Designing an antibody against a DUF3006 protein

A phenylalanine near the end of the target's chain draws side chains from both halves of the starting antibody around its ring. It belongs to a hydrophobic helical face of a DUF3006 domain-containing protein from Clostridiaceae. Nothing here is measured in a lab: all structures and outcomes are computed predictions.

Target: MKGVVDRIEGNMVVVVLDDEQVVEINIDDFEDKVKEGDVVFKRCLKWAVDYKETEKRKETVEKYLDLFEE

Starting antibody Fv: VH: QVQLVQSGAEVKKPGSSVKVSCKASGGNSDLYDDSWVRQAPGQGLEWMGGIIPIDGTANYAQKFQGRVTITADESTSTAYMELSSLRSEDTAVYYCARGPALFWVLQFWGQGTLVTVSS VL: DIVMTQSPDSLAVSLGERATINCKSSQSLYYYLAELNSLAWYQQKPGQPPKLLIYWASKRASGVPDRFSGSGSGTDFTLTISSLQAEDVAVYYCQQFRLSPPTFGQGTKVEIK

Folding the sequences together gives this model.
Amino acid sequence: MKGVVDRIEGNMVVVVLDDEQVVEINIDDFEDKVKEGDVVFKRCLKWAVDYKETEKRKETVEKYLDLFEE
Amino acid sequence: QVQLVQSGAEVKKPGSSVKVSCKASGGNSDLYDDSWVRQAPGQGLEWMGGIIPIDGTANYAQKFQGRVTITADESTSTAYMELSSLRSEDTAVYYCARGPALFWVLQFWGQGTLVTVSS
Amino acid sequence: DIVMTQSPDSLAVSLGERATINCKSSQSLYYYLAELNSLAWYQQKPGQPPKLLIYWASKRASGVPDRFSGSGSGTDFTLTISSLQAEDVAVYYCQQFRLSPPTFGQGTKVEIK
């Protein structure tokens, strides 16, 4: 299961999953240092950052933002 | 310029179905999402669902899940919304709308289709 | 679903005066990948479809006059018409597009005083 970090509130990391479920994950359950906008996925009992997918999704968002300028 | 032209007004009986079409001209259809929004007389706007061109997946508001079917025909640049088991409270103007993919911003709107459900 | 609440439900403003419409969301509309707030404003005149005025909280759509501006962030947003014209009489809707389903405010009717 994979999603994007929406916000971090203290020790609570709020993730919007790709199926749009919202989950709250304790920051201690991450293997990597996590920041808002990171793509994260569950690996066994911990969560990890997918850095390559994070960059890919940022590029995709930028592509579709350009359509508003018509 | 993107233009959206919808099929004409319909009068339906309770329990029946209606299928509204929306033909797009102009623009690149692969770059846009199509949405359906309705407005009951004197009421606000209500998103019913939409179709994502990247994977052809339709998404529905929970209220309409099971009654609404949204499809698209790329060869004719036409989207369709079918609402079944009609009730009198489904009387509304139904709009198609289109905006850049990934976002549910409704940049271009059809003229609207009045659907009247009465005995 | 994200609940969108507009205030006021209606307002009357003299020609040339400023009209201000507020919109509040039940949760933040900030989208980190775009670094923008996922909020739009629409104008609907009688007998017409809605027309997009503002997207990403503050960006004017093509052909929208300078007197329309959007502001705000997070959960609190504002549409301002700096000098109301006769053709601005309409119902105005805010709409979030942060999460599916996108949802609209209940609308604000703007009239000439």
């Amino acid at each position: 299961m994979k999603g994007v970090v929406d916000r971090i509130e203290g020790n609570m990391v709020v993730v919007v999953l790709d199926d749009e479920q919202v989950v709250e994950i304790n920051i201690d359950d991450f293997e990597d240092k996590v920041k808002e906008g990171d793509v994260v996925f569950k690996r066994c009992l911990k969560w990890a950052v997918d850095y390559k997918e994070t960059e890919k999704r940022k590029e995709t968002v930028e592509k579709y933002l350009d359509l508003f300028e018509e | 310029q993107v233009q959206l032209v919808q099929s004409g007004a319909e009068v339906k009986k309770p329990g029946s179905s209606v299928k509204v079409s929306c033909k797009a001209s102009g623009g690149n259809s692969d770059l846009y999402d199509d949405s359906w929004v309705r407005q009951a007389p004197g009421q606000g706007l209500e998103w019913m669902g939409g179709i994502i061109p990247i994977d052809g997946t339709a998404n529905y508001a929970q209220k309409f899940q099971g009654r609404v079917t949204i499809t698209a025909d790329e060869s004719t640049s036409t989207a369709y919304m079918e609402l079944s088991s009609l009730r009198s409270e489904d009387t509304a103007v139904y709009y198609c709308a289109r905006g850049p993919a990934l976002f549910w911003v409704l940049q271009f709107w059809g003229q609207g289709t009045l659907v009247t459900v009465s005995s | 679903d994200i609940v969108m609440t507009q205030s006021p439900d209606s307002l009357a403003v003299s020609l040339g005066e400023r009209a201000t419409i507020n919109c509040k969301s039940s949760q933040s509309l900030y989208y980190y990948l775009a670094e923008l707030n996922s909020l739009a404003w629409y104008q609907q005149k009688p007998g017409q479809p809605p027309k997009l005025l503002i997207y990403w909280a503050s960006k004017r759509a093509s052909g929208v006059p300078d007197r329309f501006s959007g502001s705000g962030s997070g959960t609190d947003f504002t549409l301002t018409i700096s000098s109301l014209q006769a053709e601005d009489v309409a119902v105005y809707y805010c709409q979030q597009f942060r999460l599916s389903p996108p949802t609209f405010g209940q609308g604000t009717k703007v009239e000439i005083k």

Numbering is sequential along each chain. Antibody residues carry VH or VL, and residues without a prefix are the target's. The phenylalanine is F68, which shares its helical face with V61, Y64, L65 and L67. The site also includes the acidic D6, E20 and E36. Each design is built on the best so far, called the template.

1. VH F103M replaces a CDR-H3 ring that rests against Y64, L65 and F68. The design ranks lower than the starting template. It has no reliable pose, so we can only infer that flexible methionine fills this aromatic patch less well.

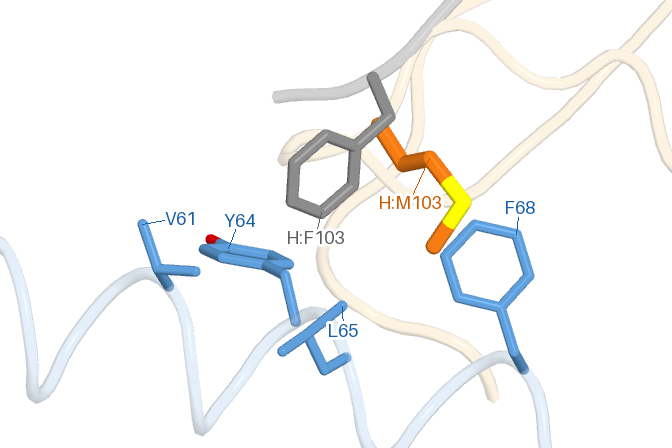
VH F103M on the earlier pose near V61, Y64, L65 and F68, with the old side chain gray, the new one orange and target residues blue. These views use one predicted model apiece and draw its polar contacts as dashes; the description keeps to bonds found in a majority of the models.

2. VH I54Y changes a CDR-H2 residue that only grazes Y64. Predicted binding is essentially unchanged, and the template stays. Tyrosine finds no consistent contact, suggesting that this position is too peripheral for extra bulk to help.

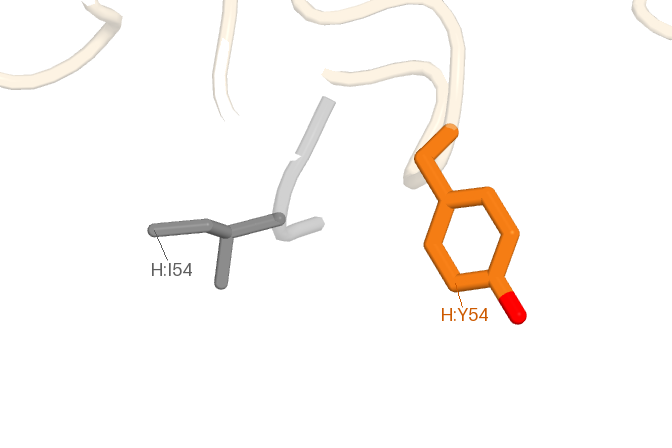
VH I54Y, with the old binder laid onto the new pose and no target residue close enough to draw.

3. VL W56A removes a CDR-L2 tryptophan lying against L65 and F68. This design ranks higher and becomes the template. Alanine makes no steady contact, but VH Q107 and VL L52 now meet F68, and VL A34 meets V61. Meanwhile, VL Y31 leaves V61 and VL S100 loses its backbone hydrogen bond to E20. Removing the bulky ring may let the helix settle better against other residues.

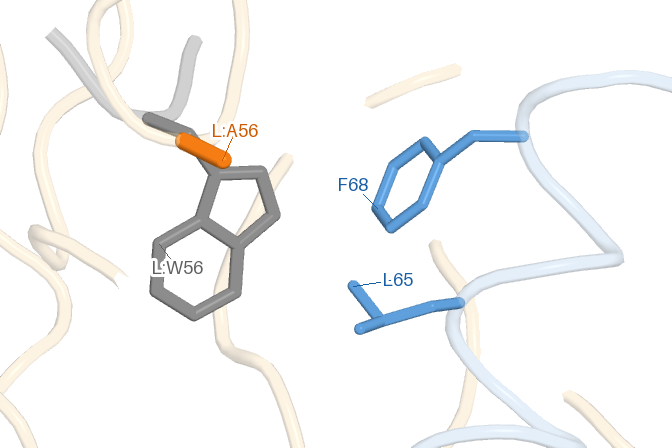
VL W56A beside target L65 and F68.

4. VL Y31Q and VL Y32L replace two CDR-L1 tyrosines, the first brushing V4 and the second resting on E36. Predicted binding is sharply reduced, so neither is kept. No trustworthy pose emerges. Losing the ring beside E36 may be costly, but the two effects cannot be separated.

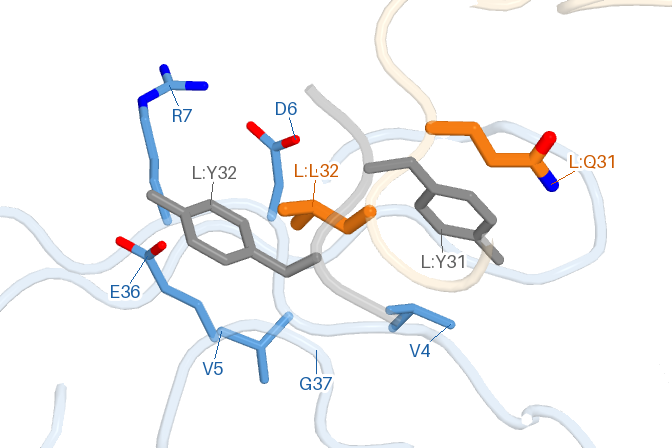
VL Y31Q and VL Y32L near target V4, D6, E36 and G37.

5. VH P100F puts an aromatic ring where a CDR-H3 proline nestles against Y64, L67 and F68. The design ranks far worse and is dropped. Its pose is uncertain, but proline's compact shape and restricted backbone may be what fits this loop to the helix.

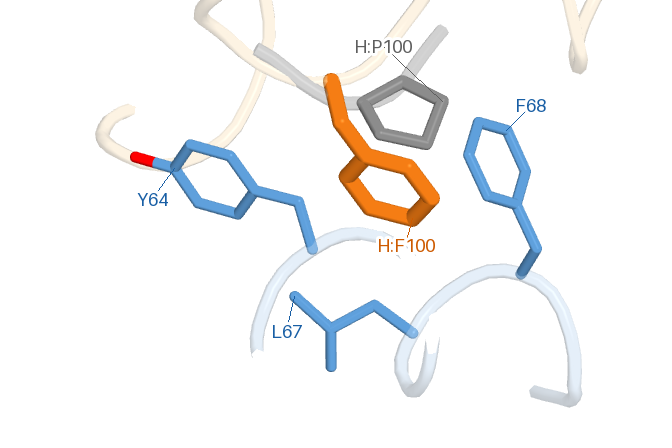
VH P100F among target Y64, L67 and F68.

6. VL L33E introduces an acid at a CDR-L1 leucine that touches V4, R57 and K58. It is predicted to weaken binding greatly, and leucine stays. There is no dependable pose to inspect. Despite the nearby positive charges, the leucine probably occupies a nonpolar niche, where a carboxylate would pay heavily for shedding water.

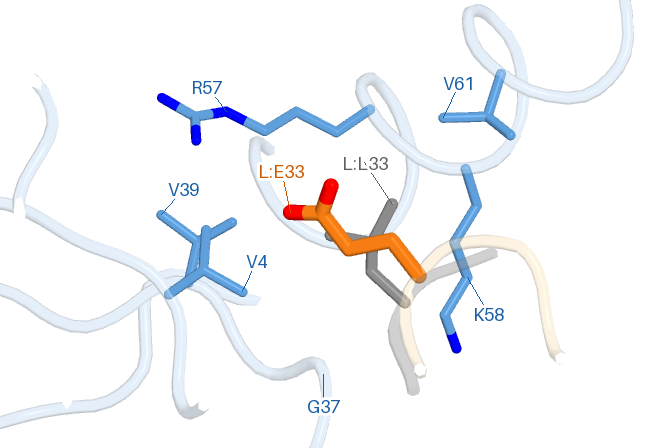
VL L33E near target V4, R57, K58 and V61.

7. VH A101G trims a CDR-H3 alanine that contacts Y64, while VL S100T adds a methyl group to a CDR-L3 serine just within reach of E20. Predicted binding improves, and both enter the template. Glycine only skims Y64, whereas threonine makes two hydrogen bonds to E20, one involving backbone. VL L33 also regains contact with G37. The E20 bonds are a plausible cause, though neither replacement is tested alone.

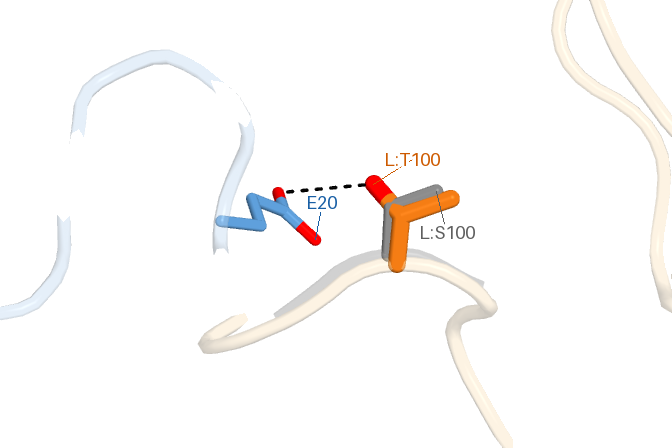
VL S100T beside target E20.

8. VH L31I alters a CDR-H1 leucine spanning K63, Y64 and L67, and VL Y31I replaces the tyrosine brushing V4. The pair ranks lower and is set aside. VH I31 reaches only L67, VH Y32 loses L67, and VL I31 has no stable contact. Thinner packing along the helix could explain this, although either replacement may contribute.

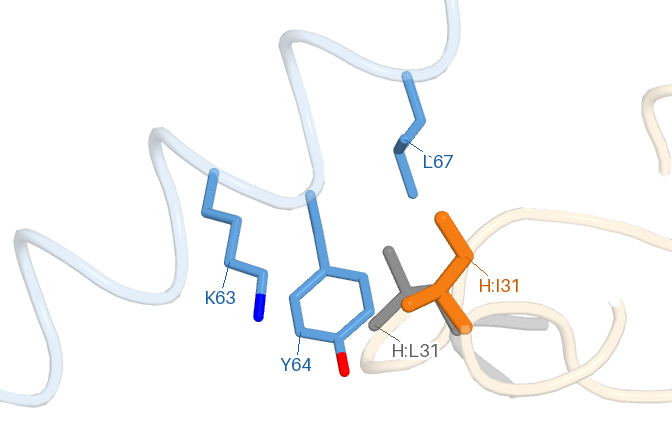
VH L31I with target K63, Y64 and L67.

9. VH Y32F removes the hydroxyl from a CDR-H1 tyrosine touching L67, and VH P100W replaces the proline against Y64, L67 and F68. Together they are expected to reduce affinity, so the template holds. Tryptophan keeps the proline's partners, but VH F32 loses its contact. That loss or an altered loop shape may be responsible.

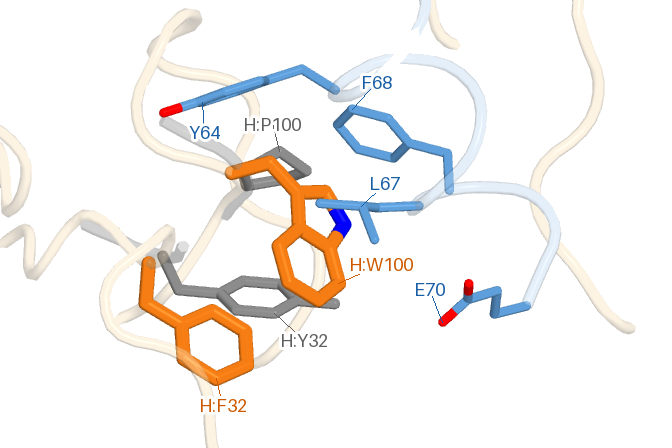
VH Y32F and VH P100W near target Y64, L67, F68 and E70.

10. VL L33D places a short acid where leucine now touches V4, G37, R57 and K58. The design ranks far lower and is discarded. As with glutamate, no convincing pose is found, reinforcing the inference that this niche tolerates negative charge poorly.

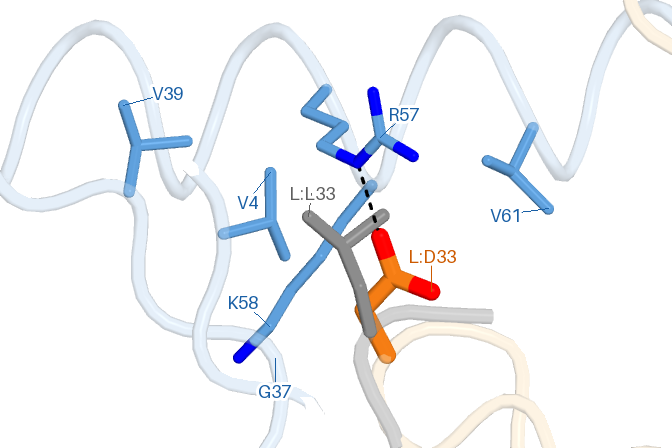
VL L33D among target V4, G37, R57 and K58.

11. VL Y32H swaps the tyrosine resting on E36 for a smaller ring. This is predicted to strengthen binding, and it joins the template. Histidine still lies against E36 and adds hydrogen bonds to E36 and the backbone of D6. Its ring nitrogens can donate or accept such bonds, which likely suits this polar edge.

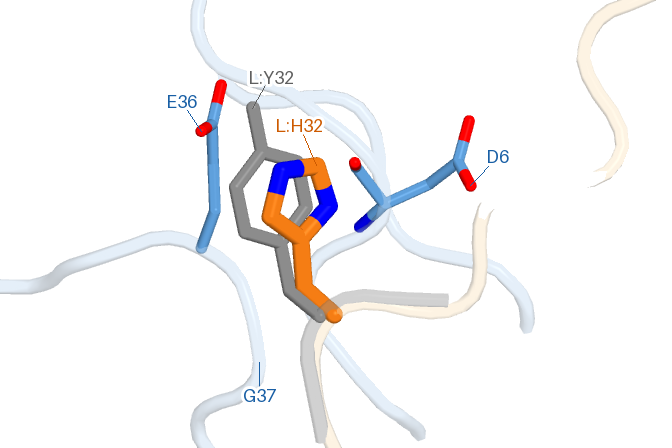
VL Y32H beside target D6, E36 and G37.

12. VH G101R replaces the glycine skimming Y64, and VL L33F enlarges the leucine against V4, G37, R57 and K58. Predicted binding is greatly reduced, and both are left behind. Arginine meets Y64, phenylalanine adds V61 to the leucine's partners, and VL H32 leans on D6. However, VL A34 loses V61 and VL L99 loses E20. Either larger side chain may be displacing other parts of the interface.

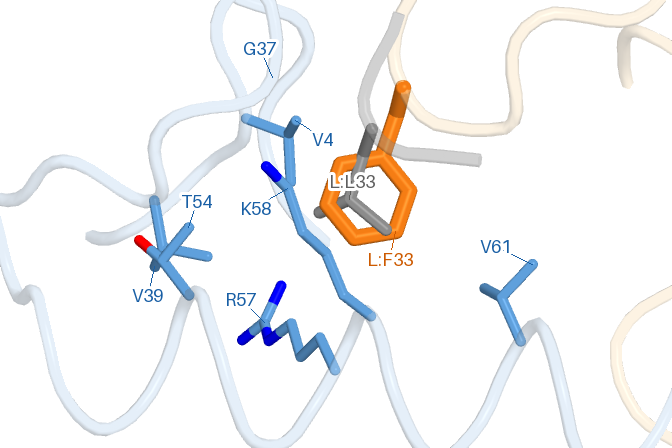
VL L33F near target V4, G37, R57, K58 and V61.

13. VH L102N puts a polar amide in place of a CDR-H3 leucine covering T60, V61 and Y64. The design ranks about the same and is not adopted. Asparagine retains only Y64, while VL Y55 picks up L65, perhaps offsetting the lost packing.

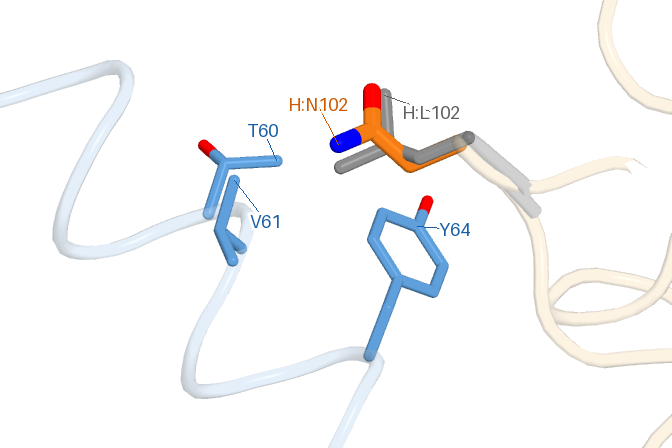
VH L102N with target T60, V61 and Y64.

14. VL Y31N changes only the tyrosine that brushes V4. The replacement is expected to enhance affinity and is carried forward. Asparagine has no persistent target contact, so the contacts do not explain the gain.

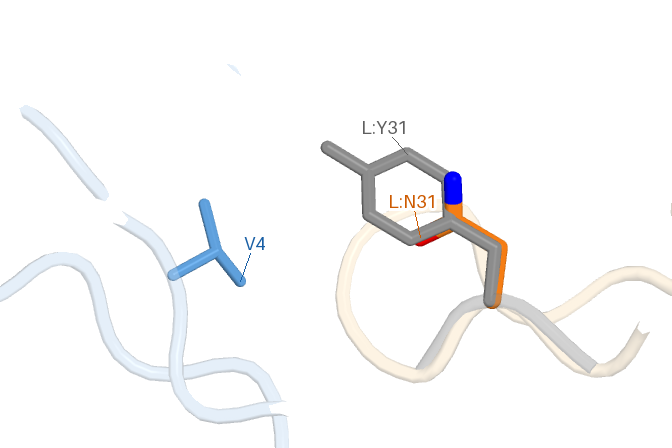
VL Y31N near target V4.

15. VH L31E replaces the leucine lying against Y64 and L67 with an acid. Predicted binding is about unchanged, so the template keeps leucine. Glutamate forms a salt bridge with K63, and VH Q107 gains a hydrogen bond to the F68 backbone. These polar gains seem to balance the lost hydrophobic contact.

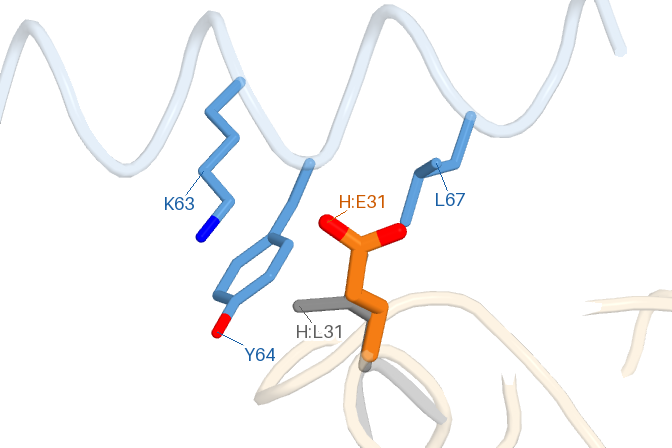
VH L31E beside target K63, Y64 and L67.

16. VL L36T shortens a CDR-L1 side chain that touches L65. The design ranks far worse and is not kept. Threonine makes no lasting contact, VL L33 loses G37, and VL A34 loses V61. The leucine may both cover the helix and hold the rest of its loop in place.

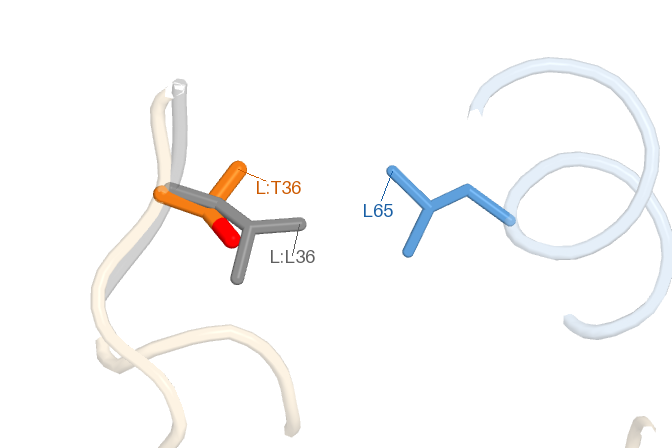
VL L36T beside target L65.

The best overall is design 14, which ranks far higher than the start and has a confidently predicted interface. It carries VH A101G, VL Y31N, VL Y32H, VL W56A and VL S100T.

Final antibody Fv: VH: QVQLVQSGAEVKKPGSSVKVSCKASGGNSDLYDDSWVRQAPGQGLEWMGGIIPIDGTANYAQKFQGRVTITADESTSTAYMELSSLRSEDTAVYYCARGPGLFWVLQFWGQGTLVTVSS VL: DIVMTQSPDSLAVSLGERATINCKSSQSLYNHLAELNSLAWYQQKPGQPPKLLIYAASKRASGVPDRFSGSGSGTDFTLTISSLQAEDVAVYYCQQFRLTPPTFGQGTKVEIK

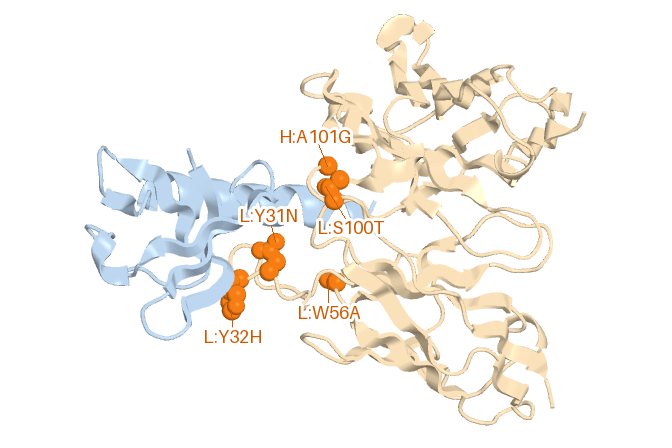
The final complex, with the target pale blue, the binder pale orange and side chains that differ from the start as orange spheres.

Against this target, the predictions favor closely fitted hydrophobic side chains along the helix: proline at VH 100 against Y64, L67 and F68, phenylalanine at VH 103 against Y64 and L65, and leucine at VL 36 against L65. A small residue at VL 56 is preferred to tryptophan, leaving VH V105, VH Q107, VL L52 and VL Y55 to surround F68. Leucine at VL 33 suits the niche formed by V4, G37, R57 and K58.

At the acidic edge, they favor polar partners. VL R98 pairs with D6, though it is never varied, and threonine at VL 100, introduced alongside glycine at VH 101, bonds to E20. Histidine at VL 32 lies against E36, although its hydrogen bonds do not persist in the final model. Next door at VL 31, asparagine is preferred to tyrosine.

VH 31, VH 54 and VH 102 each tolerate a replacement without gain. The predictions argue against acids at VL 33, threonine at VL 36, methionine at VH 103 and large aromatic rings at VH 100.